The target is the DNA breaking-rejoining protein from Polymorphobacter glacialis.

Target sequence: MRTGLPCYDPGYALAFTVAASLAIAPASARDPVHTERVEFARGTSSRIVRGAVRGLATKVHVIGAKAGQTLAVAFRSSNSANHFNVTAPGVDEAMFDGTTGGNSFSGEMPTSGDYKISVFLLPSAARRNETGNYTISVGLR

Starting minibinder sequence: MSVREQLERFFEMWRRALENLFEKGSKNALEEFAELFEEKNEQFEEFKRRVEREGSPEDRRLVEEYEKLFDQLFDRFFMMLRKREARRQ

Co-folded model of the target and the binder:
Amino acid sequence: MRTGLPCYDPGYALAFTVAASLAIAPASARDPVHTERVEFARGTSSRIVRGAVRGLATKVHVIGAKAGQTLAVAFRSSNSANHFNVTAPGVDEAMFDGTTGGNSFSGEMPTSGDYKISVFLLPSAARRNETGNYTISVGLR
Amino acid sequence: MSVREQLERFFEMWRRALENLFEKGSKNALEEFAELFEEKNEQFEEFKRRVEREGSPEDRRLVEEYEKLFDQLFDRFFMMLRKREARRQ
Repeated sequence: MRTGLPCYDPGYALAFTVAASLAIAPASARDPVHTERVEFARGTSSRIVRGAVRGLATKVHVIGAKAGQTLAVAFRSSNSANHFNVTAPGVDEAMFDGTTGGNSFSGEMPTSGDYKISVFLLPSAARRNETGNYTISVGLR
Repeated sequence: MSVREQLERFFEMWRRALENLFEKGSKNALEEFAELFEEKNEQFEEFKRRVEREGSPEDRRLVEEYEKLFDQLFDRFFMMLRKREARRQ
């Protein structure tokens, strides 16, 4: 098969890209997951969390919950490609996929532990260097 | 090779690379996706620039169609990986 374009060939392209990246790319478009815990003020059961994501970076908001509690998440963003998922402790598959489920989730927590709200942009928006500025209303009862 | 034929080969290579990444099931799948996405986007951007300089109006329209296919394909696999992802704590 003819590769046609040198950019197909990972060996050549990767070599050049790596050299350039080493010169200028600390935590670049492959930025790490930034994780922070959501705490509720004493006597409250809800909180507003704000953040921003750019590129393929991920923000994770961790919420401790007990089995049987109801978690409610309301999400708003400046960017229609900005979405969220909810993942239960120790479970690989997301319990809520915001890319298909929309901007609101309410569900009973099946297990006790750390639940994660992951916030991200779709790659199509990331390739255009877009930012999602978002607000999450989190309630736990 | 025509622009159409080159684009068809690009699409098949994008699809196969994404399928292999997904089937591999790596714990670092999202990081591997980001690397693959960056590499393929850079290669495609270079090809798009060449067609912009040297291609016919029809070639440019065809590139625009494949740009949408690129976005749809990478978005789809990203959503699949996000849904499946085993998160490291």

Every structure and every change in binding described here comes from computation rather than measurement.

Problem: What is the expected effect of M79L with R88E on binding?

Solution: Essentially none is expected, so the parent sequence, the best design so far, is kept. Binder Met79, in helix 3, rests against target Thr99 and Leu122. Leucine keeps those partners and adds target Phe120 in a shifted pose, suggesting that either hydrophobic side chain fits. Binder loop position 88 makes no lasting contact with either charge.

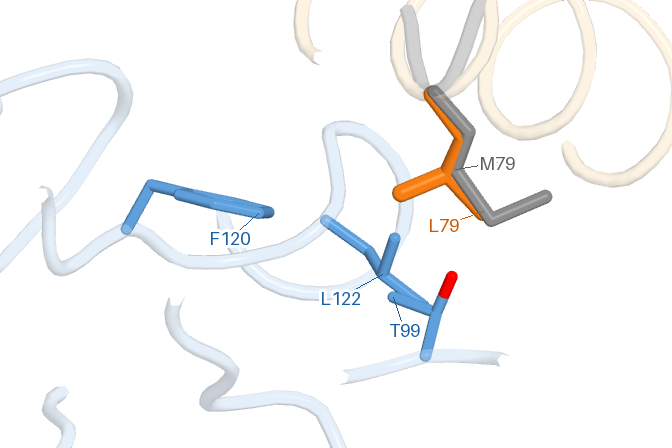
M79L beside target Thr99, Phe120 and Leu122, with the old side chain gray, the new one orange and target residues blue. Each close-up shows one of several predicted models, with close polar atoms joined by dashes; some don't hold up in repeat predictions, and the text doesn't count them.

Problem: Would Q6F with D71E be predicted to give a better binder?

Solution: No, a far worse one is predicted, and both replacements are dropped. Binder Asp71, in helix 3, touches target Ser124 and forms salt bridges with Arg127 and Arg128, while binder Gln6, in helix 1, has no stable contact here. The longer glutamate may misplace the charge, but the mutant cannot be positioned reliably and neither replacement is tested alone.

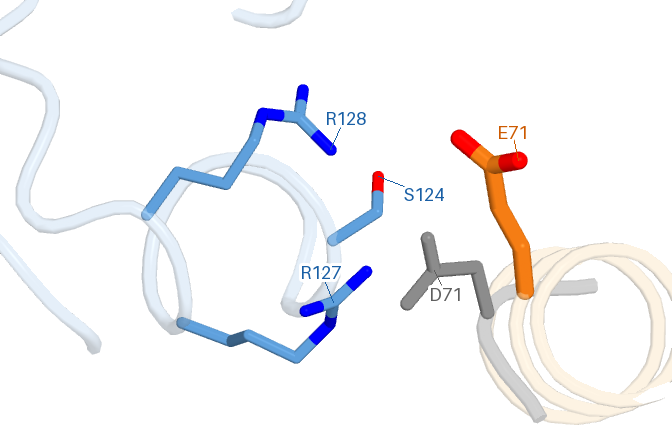
D71E, overlaid on the parent pose, near target Ser124, Arg127 and Arg128.

Problem: Is the R50Q, F70L mutant predicted to bind more strongly or more weakly than the parent sequence?

Solution: More strongly, by the prediction, and it becomes the parent sequence. Binder position 50, in helix 2, has no regular partner before or after. In helix 3, Phe70 leans on target Arg127, whereas leucine does not. As the pose adjusts, binder Phe37 gains target Ala126. Around target Arg127, binder Glu45 loses its salt bridge and Lys40 replaces Lys48 as a nearby like charge. The benefit may come from this reseating, though the contacts do not clearly explain it.

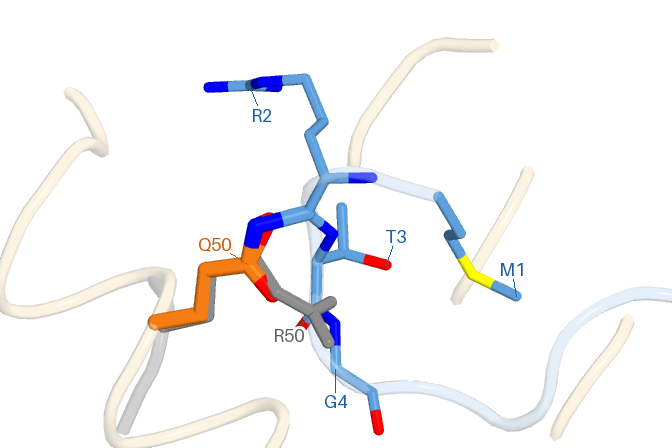
R50Q, with the old binder overlaid on the new pose, shown with target Met1, Arg2, Thr3 and Gly4.

Problem: How are D75T and E85H expected to affect binding?

Solution: They are expected to diminish it greatly and are not kept. Binder Asp75, in helix 3, sits against target Leu122 and hydrogen-bonds to the backbone and side chain of Ser124. Binder loop residue Glu85 only grazes target Asp92. The mutant has no dependable pose, plausibly because branched, neutral threonine cannot reproduce the carboxylate's hydrogen bonds.

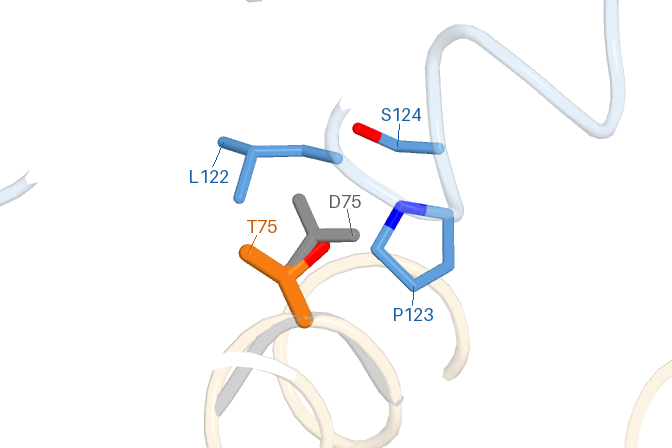
D75T, overlaid on the parent pose, beside target Leu122, Pro123 and Ser124.

Problem: Would ordering F37V with R84V give a better predicted binder?

Solution: No, a much worse one, so the parent sequence stands. Binder Phe37, in helix 2, spreads across target Leu56, Pro123, Ala126 and Arg127, while binder Arg84, in helix 3, merely brushes target Asp92 and Glu93. The pose moves and neither valine holds a contact. Losing the ring's broad packing is the likelier cause, since valine has much less reach.

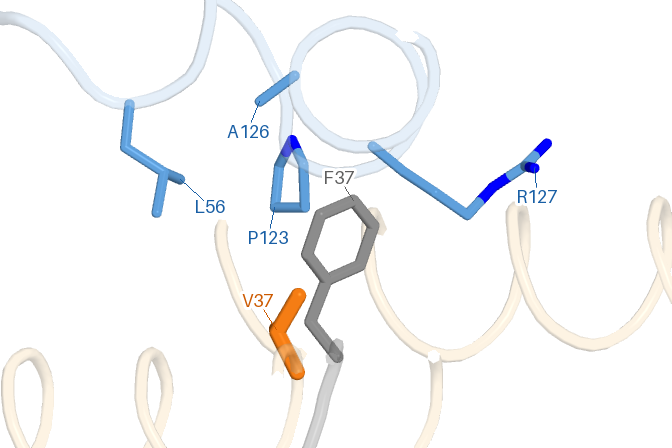
F37V among target Leu56, Pro123, Ala126 and Arg127.

Problem: Is the F74L, R82M mutant modelled as a stronger or weaker binder?

Solution: It is modelled as far weaker and is set aside. Both positions lie in binder helix 3. Arg82 hydrogen-bonds to target Thr58 and lies against Phe120; methionine preserves only the packing. Binder position 74 stays at the margin of target Pro123, with leucine also skimming Arg127. The pose changes, and binder Met79 loses target Leu122. Arginine's polar tip probably matters, although F74L may share responsibility.

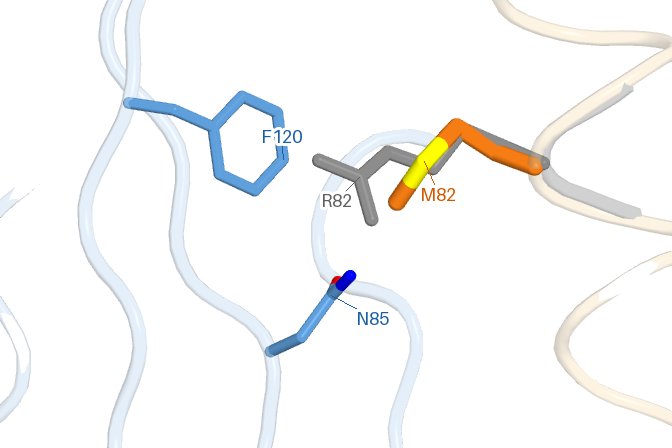
R82M, with the old binder overlaid on the new pose, near target Asn85 and Phe120.

Problem: What should we expect M13F with E31K to do to binding?

Solution: A large loss is predicted, and neither is retained. Binder Glu31, in helix 2, lies against target Arg30, while binder Met13, in helix 1, has no consistent partner at this stage. No trustworthy pose emerges for the mutant. Lysine may be repelled by the arginine, though the bulkier phenylalanine could also disturb the binder.

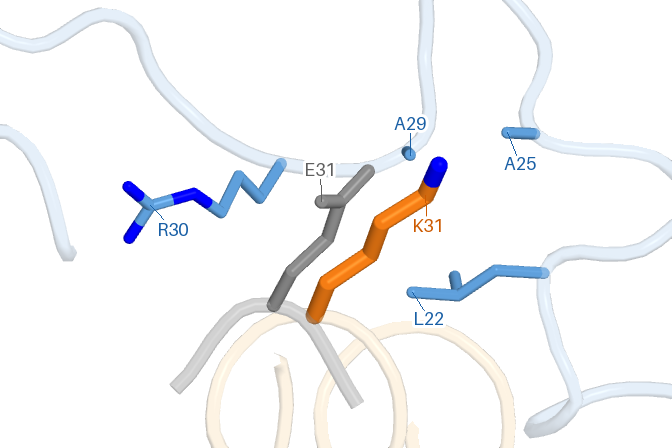
E31K, overlaid on the parent pose, near target Leu22, Ala25, Ala29 and Arg30.

Problem: Would D59E with F78Y make a better binder in the prediction?

Solution: Yes, a better one is predicted, and both join R50Q and F70L in the parent sequence. In binder helix 3, Asp59 has no lasting contact, but the longer glutamate hydrogen-bonds to target Tyr12. Further along, Tyr78 preserves phenylalanine's packing against target Leu56, Phe120 and Pro123. The pose shifts, bringing binder Ala34 onto target Asp31. The new hydrogen bond is a plausible contributor, but the credit cannot be divided between the replacements.

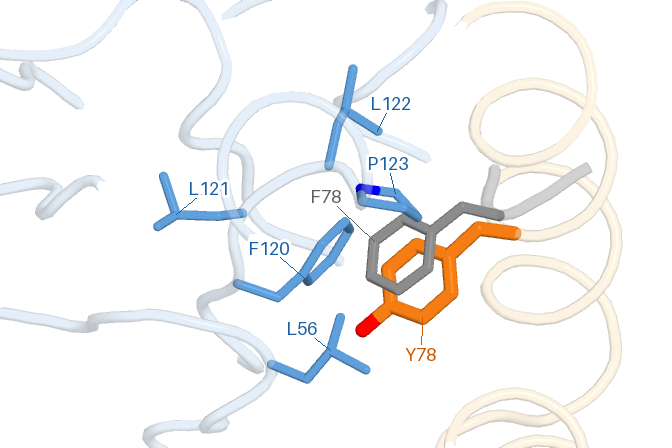
F78Y beside target Leu56 and the stretch from Phe120 to Pro123.

Problem: Is the E38Y, N41D mutant predicted to be stronger or weaker than this parent sequence?

Solution: Neither; it is predicted to be about on par and is not adopted. In binder helix 2, Glu38 forms a salt bridge with target Arg30. Tyrosine still lies against that arginine and adds packing and a hydrogen bond to target Asp31. Binder position 41 touches target Arg127 either way. Binder Glu35 loses its own bridge to Arg30, and Ala34 leaves Asp31, so gains and losses may cancel.

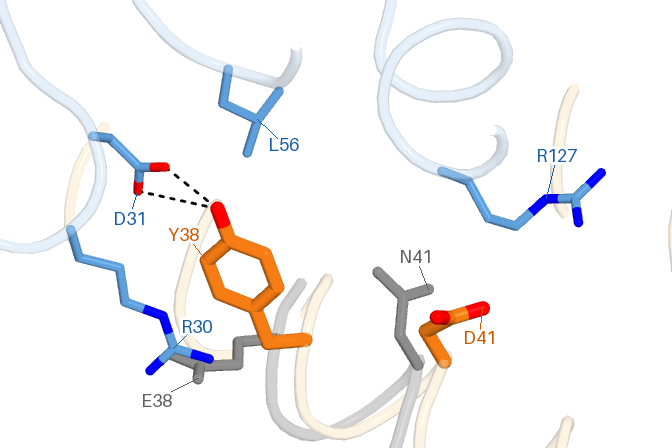
E38Y and N41D with target Arg30, Asp31, Leu56 and Arg127.

Problem: What effect on binding is expected from E38D with R82D?

Solution: Binding is expected to fall sharply, so the parent sequence remains. Binder Arg82 lies on target Phe120 and hydrogen-bonds to Thr58 and, through its own backbone, Asn85. Aspartate is much shorter and oppositely charged. Shortening binder Glu38 could also strain its salt bridge to target Arg30. The mutant's placement is uncertain, but the result resembles the earlier loss of Arg82.

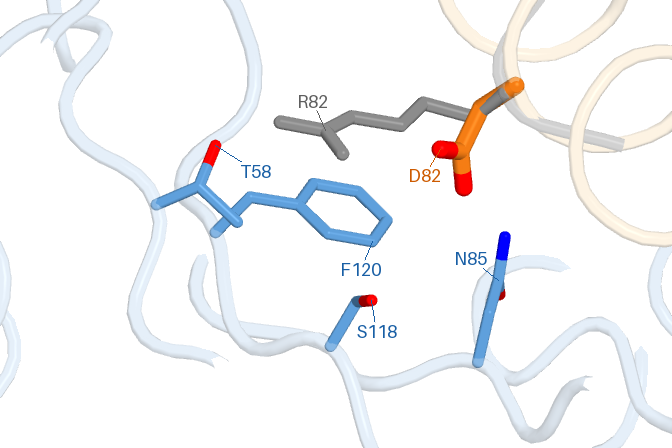
R82D, overlaid on the parent pose, near target Thr58, Asn85, Ser118 and Phe120.

Problem: Would ordering E38Y with E46A give a better predicted binder?

Solution: No, an equivalent one, and nothing is carried forward. Binder Tyr38 again trades the salt bridge with target Arg30 for a hydrogen bond to Asp31. Binder Ala34 and Glu35 lose the same interactions as before, and Glu39 stops packing against target Ser21. Binder position 46, in helix 2, has no steady partner as either residue, which may explain its tolerance.

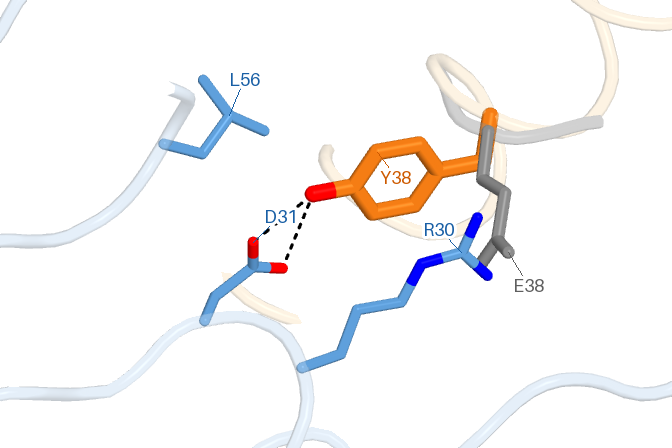
E38Y beside target Arg30, Asp31 and Leu56.

Problem: Does the R84K, R87G mutant have stronger or weaker computed binding?

Solution: Neither; computed binding is about level, and the parent sequence stays. Binder Lys84 skims target Asp92 and Glu93 much as arginine does. In the following loop, Gly87 gains a backbone-to-backbone hydrogen bond with target Asp92, perhaps through added flexibility, and binder Ala86 meets target Ala94. Contacts lost by binder Trp14, Ala34 and Glu35 may offset these gains.

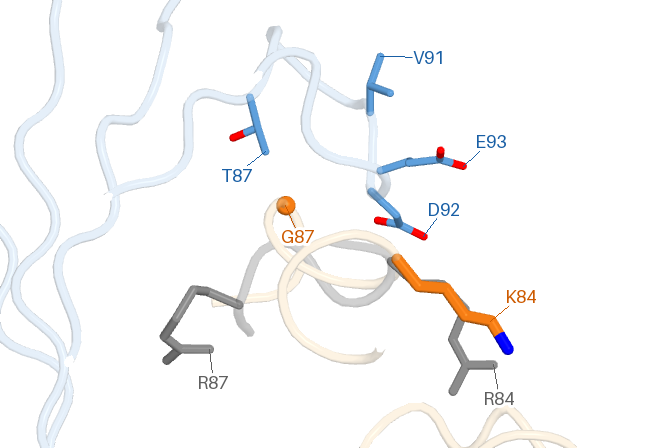
R87G and R84K, with the old binder overlaid on the new pose, near target Thr87, Val91, Asp92 and Glu93.

Problem: What is the expected effect of combining E38Y and R84K?

Solution: No real change is expected, and the pair is not kept. Binder Tyr38 engages target Arg30 and Asp31, while the salt bridges from binder Glu35 and Glu38 disappear. Lys84 remains at the fringe of target Asp92 and Glu93. This agrees with the other mutants carrying either replacement.

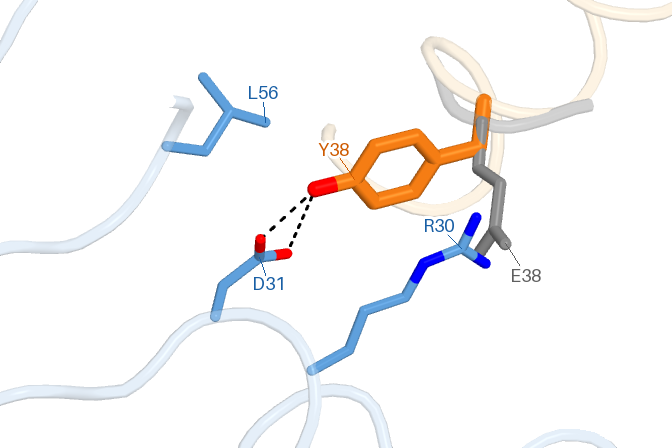
E38Y with target Arg30, Asp31 and Leu56.

Problem: Would E39S with D75G be expected to give a better binder?

Solution: No, a far worse one is expected, and it is discarded. Binder Glu39, in helix 2, hydrogen-bonds to target Ser21, and serine may be too short to do so. Glycine removes the entire side chain with which binder Asp75 holds target Ser124. The mutant finds no convincing pose, echoing the D75T mutant and pointing toward Asp75, though neither test isolates it.

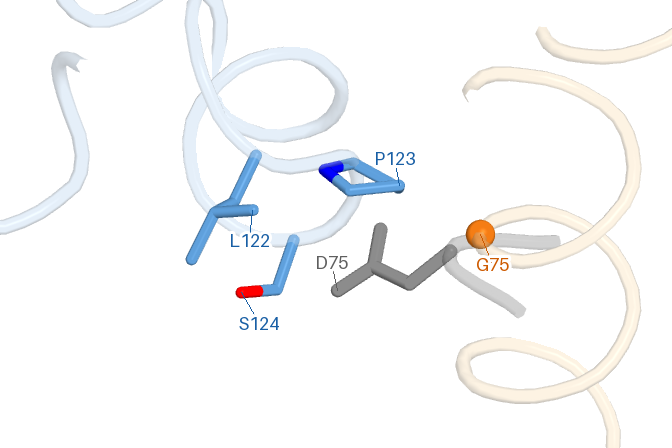
D75G beside target Leu122, Pro123 and Ser124.

Problem: Is the E39G, Q43M mutant a stronger or weaker predicted binder?

Solution: Neither; it is predicted to roughly match the parent sequence, which is retained. Binder position 39 gives up target Ser21. Gln43, also in helix 2, gives up packing on target Ala15 and a hydrogen bond to the Thr17 backbone. In the altered pose, Met43 rests on target Tyr8, which Gly39 just reaches. These polar contacts appear replaceable, strengthening the suspicion that D75G drives the previous loss.

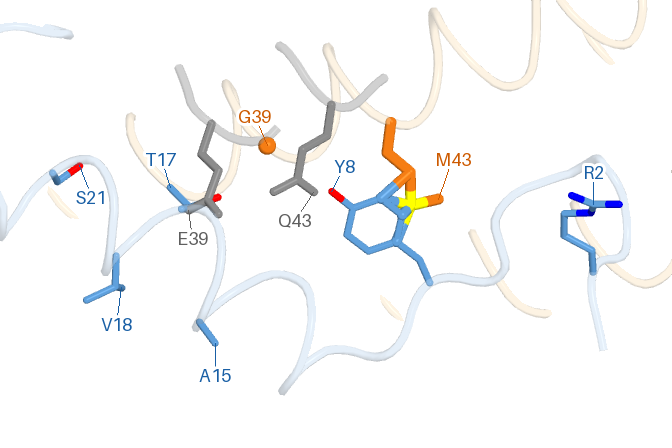
Q43M and E39G with target residues including Tyr8, Ala15, Thr17 and Ser21.

Problem: How is binding expected to respond to F10A with A34I?

Solution: It is expected to diminish, so neither is adopted. Binder position 10, in helix 1, still touches target Leu14, but with a much smaller side chain. In helix 2, Ile34 meets target Leu56 where alanine meets Asp31. The pose moves, separating binder Trp14 from target Val18 and binder Phe37 from target Ala126, and breaking binder Glu35's salt bridge. Reduced hydrophobic coverage or isoleucine's bulk could be responsible.

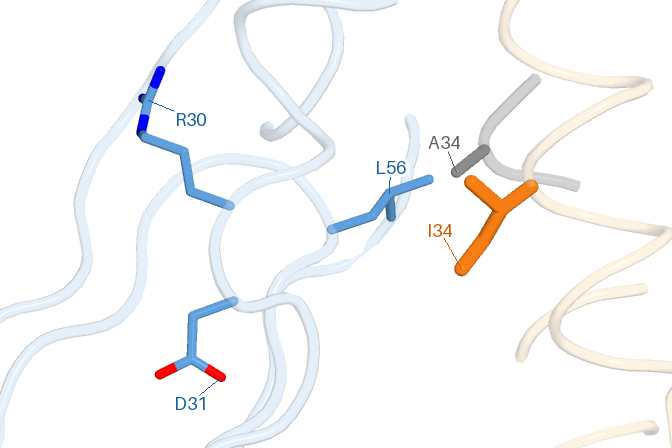
A34I near target Arg30, Asp31 and Leu56.

Problem: Would ordering A34I with F74M give a better predicted binder?

Solution: No, a much worse one, leaving the parent sequence unchanged. Binder Ile34 again switches to target Leu56 in a shifted pose, and the same Trp14 and Glu35 interactions vanish. Binder Met74 packs against target Pro123 more fully than phenylalanine, yet does not rescue the mutant. The recurring losses implicate isoleucine, but both mutants lacking Phe74 fare very poorly, so that ring may support the binder's own fold.

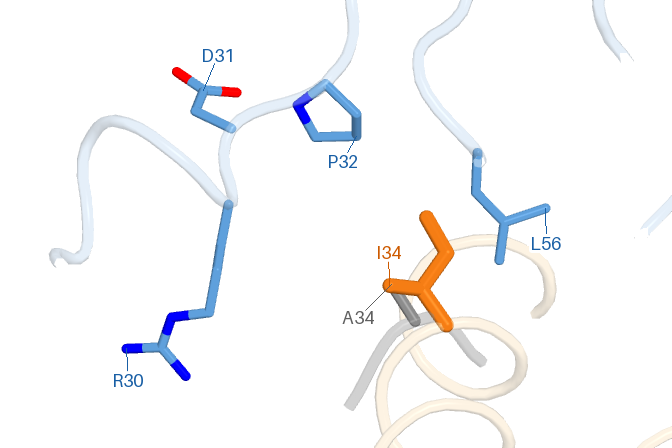
A34I near target Arg30, Asp31, Pro32 and Leu56.

The best design overall carries R50Q, D59E, F70L and F78Y. It is predicted to bind far better than the starting design, and its interface is modelled with confidence.

Final sequence: MSVREQLERFFEMWRRALENLFEKGSKNALEEFAELFEEKNEQFEEFKRQVEREGSPEERRLVEEYEKLLDQLFDRFYMMLRKREARRQ

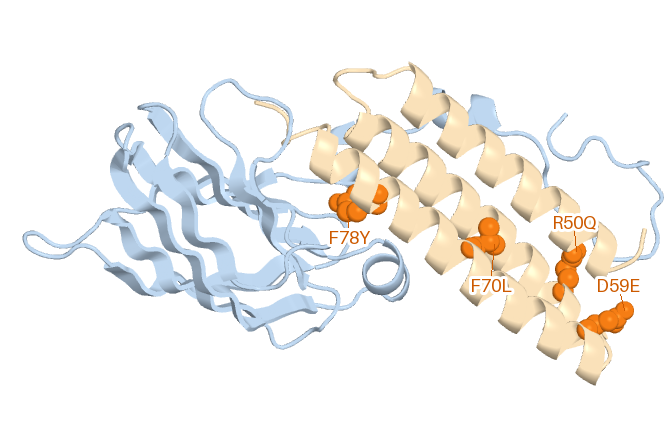
The whole final complex, with the target pale blue, the binder pale orange and side chains that differ from the start as orange spheres.

The predictions favor a binder built around the target's stretch from Phe120 to Arg128, together with Leu56. Aromatic rings at binder positions 37 and 78 cover target Leu56 and Pro123, with methionine or leucine at binder position 79 alongside. Binder Asp75 hydrogen-bonds to target Ser124, binder Asp71 pairs with target Arg127 and Arg128, and binder Arg82 links target Thr58 and Phe120. Glutamate at binder position 59 extends the interface to target Tyr12, and Gln50 with Leu70 is favored as a pair. There is room for tyrosine at binder position 38, lysine at 84 and variation at 39, 41, 43, 46 and 87.

Because replacements come in pairs, individual cautions remain inferences. The predictions argue against shrinking binder Phe37, replacing Asp71, Phe74, Asp75 or Arg82, putting a bulky branched residue at position 34, or placing a positive charge at position 31 beside target Arg30.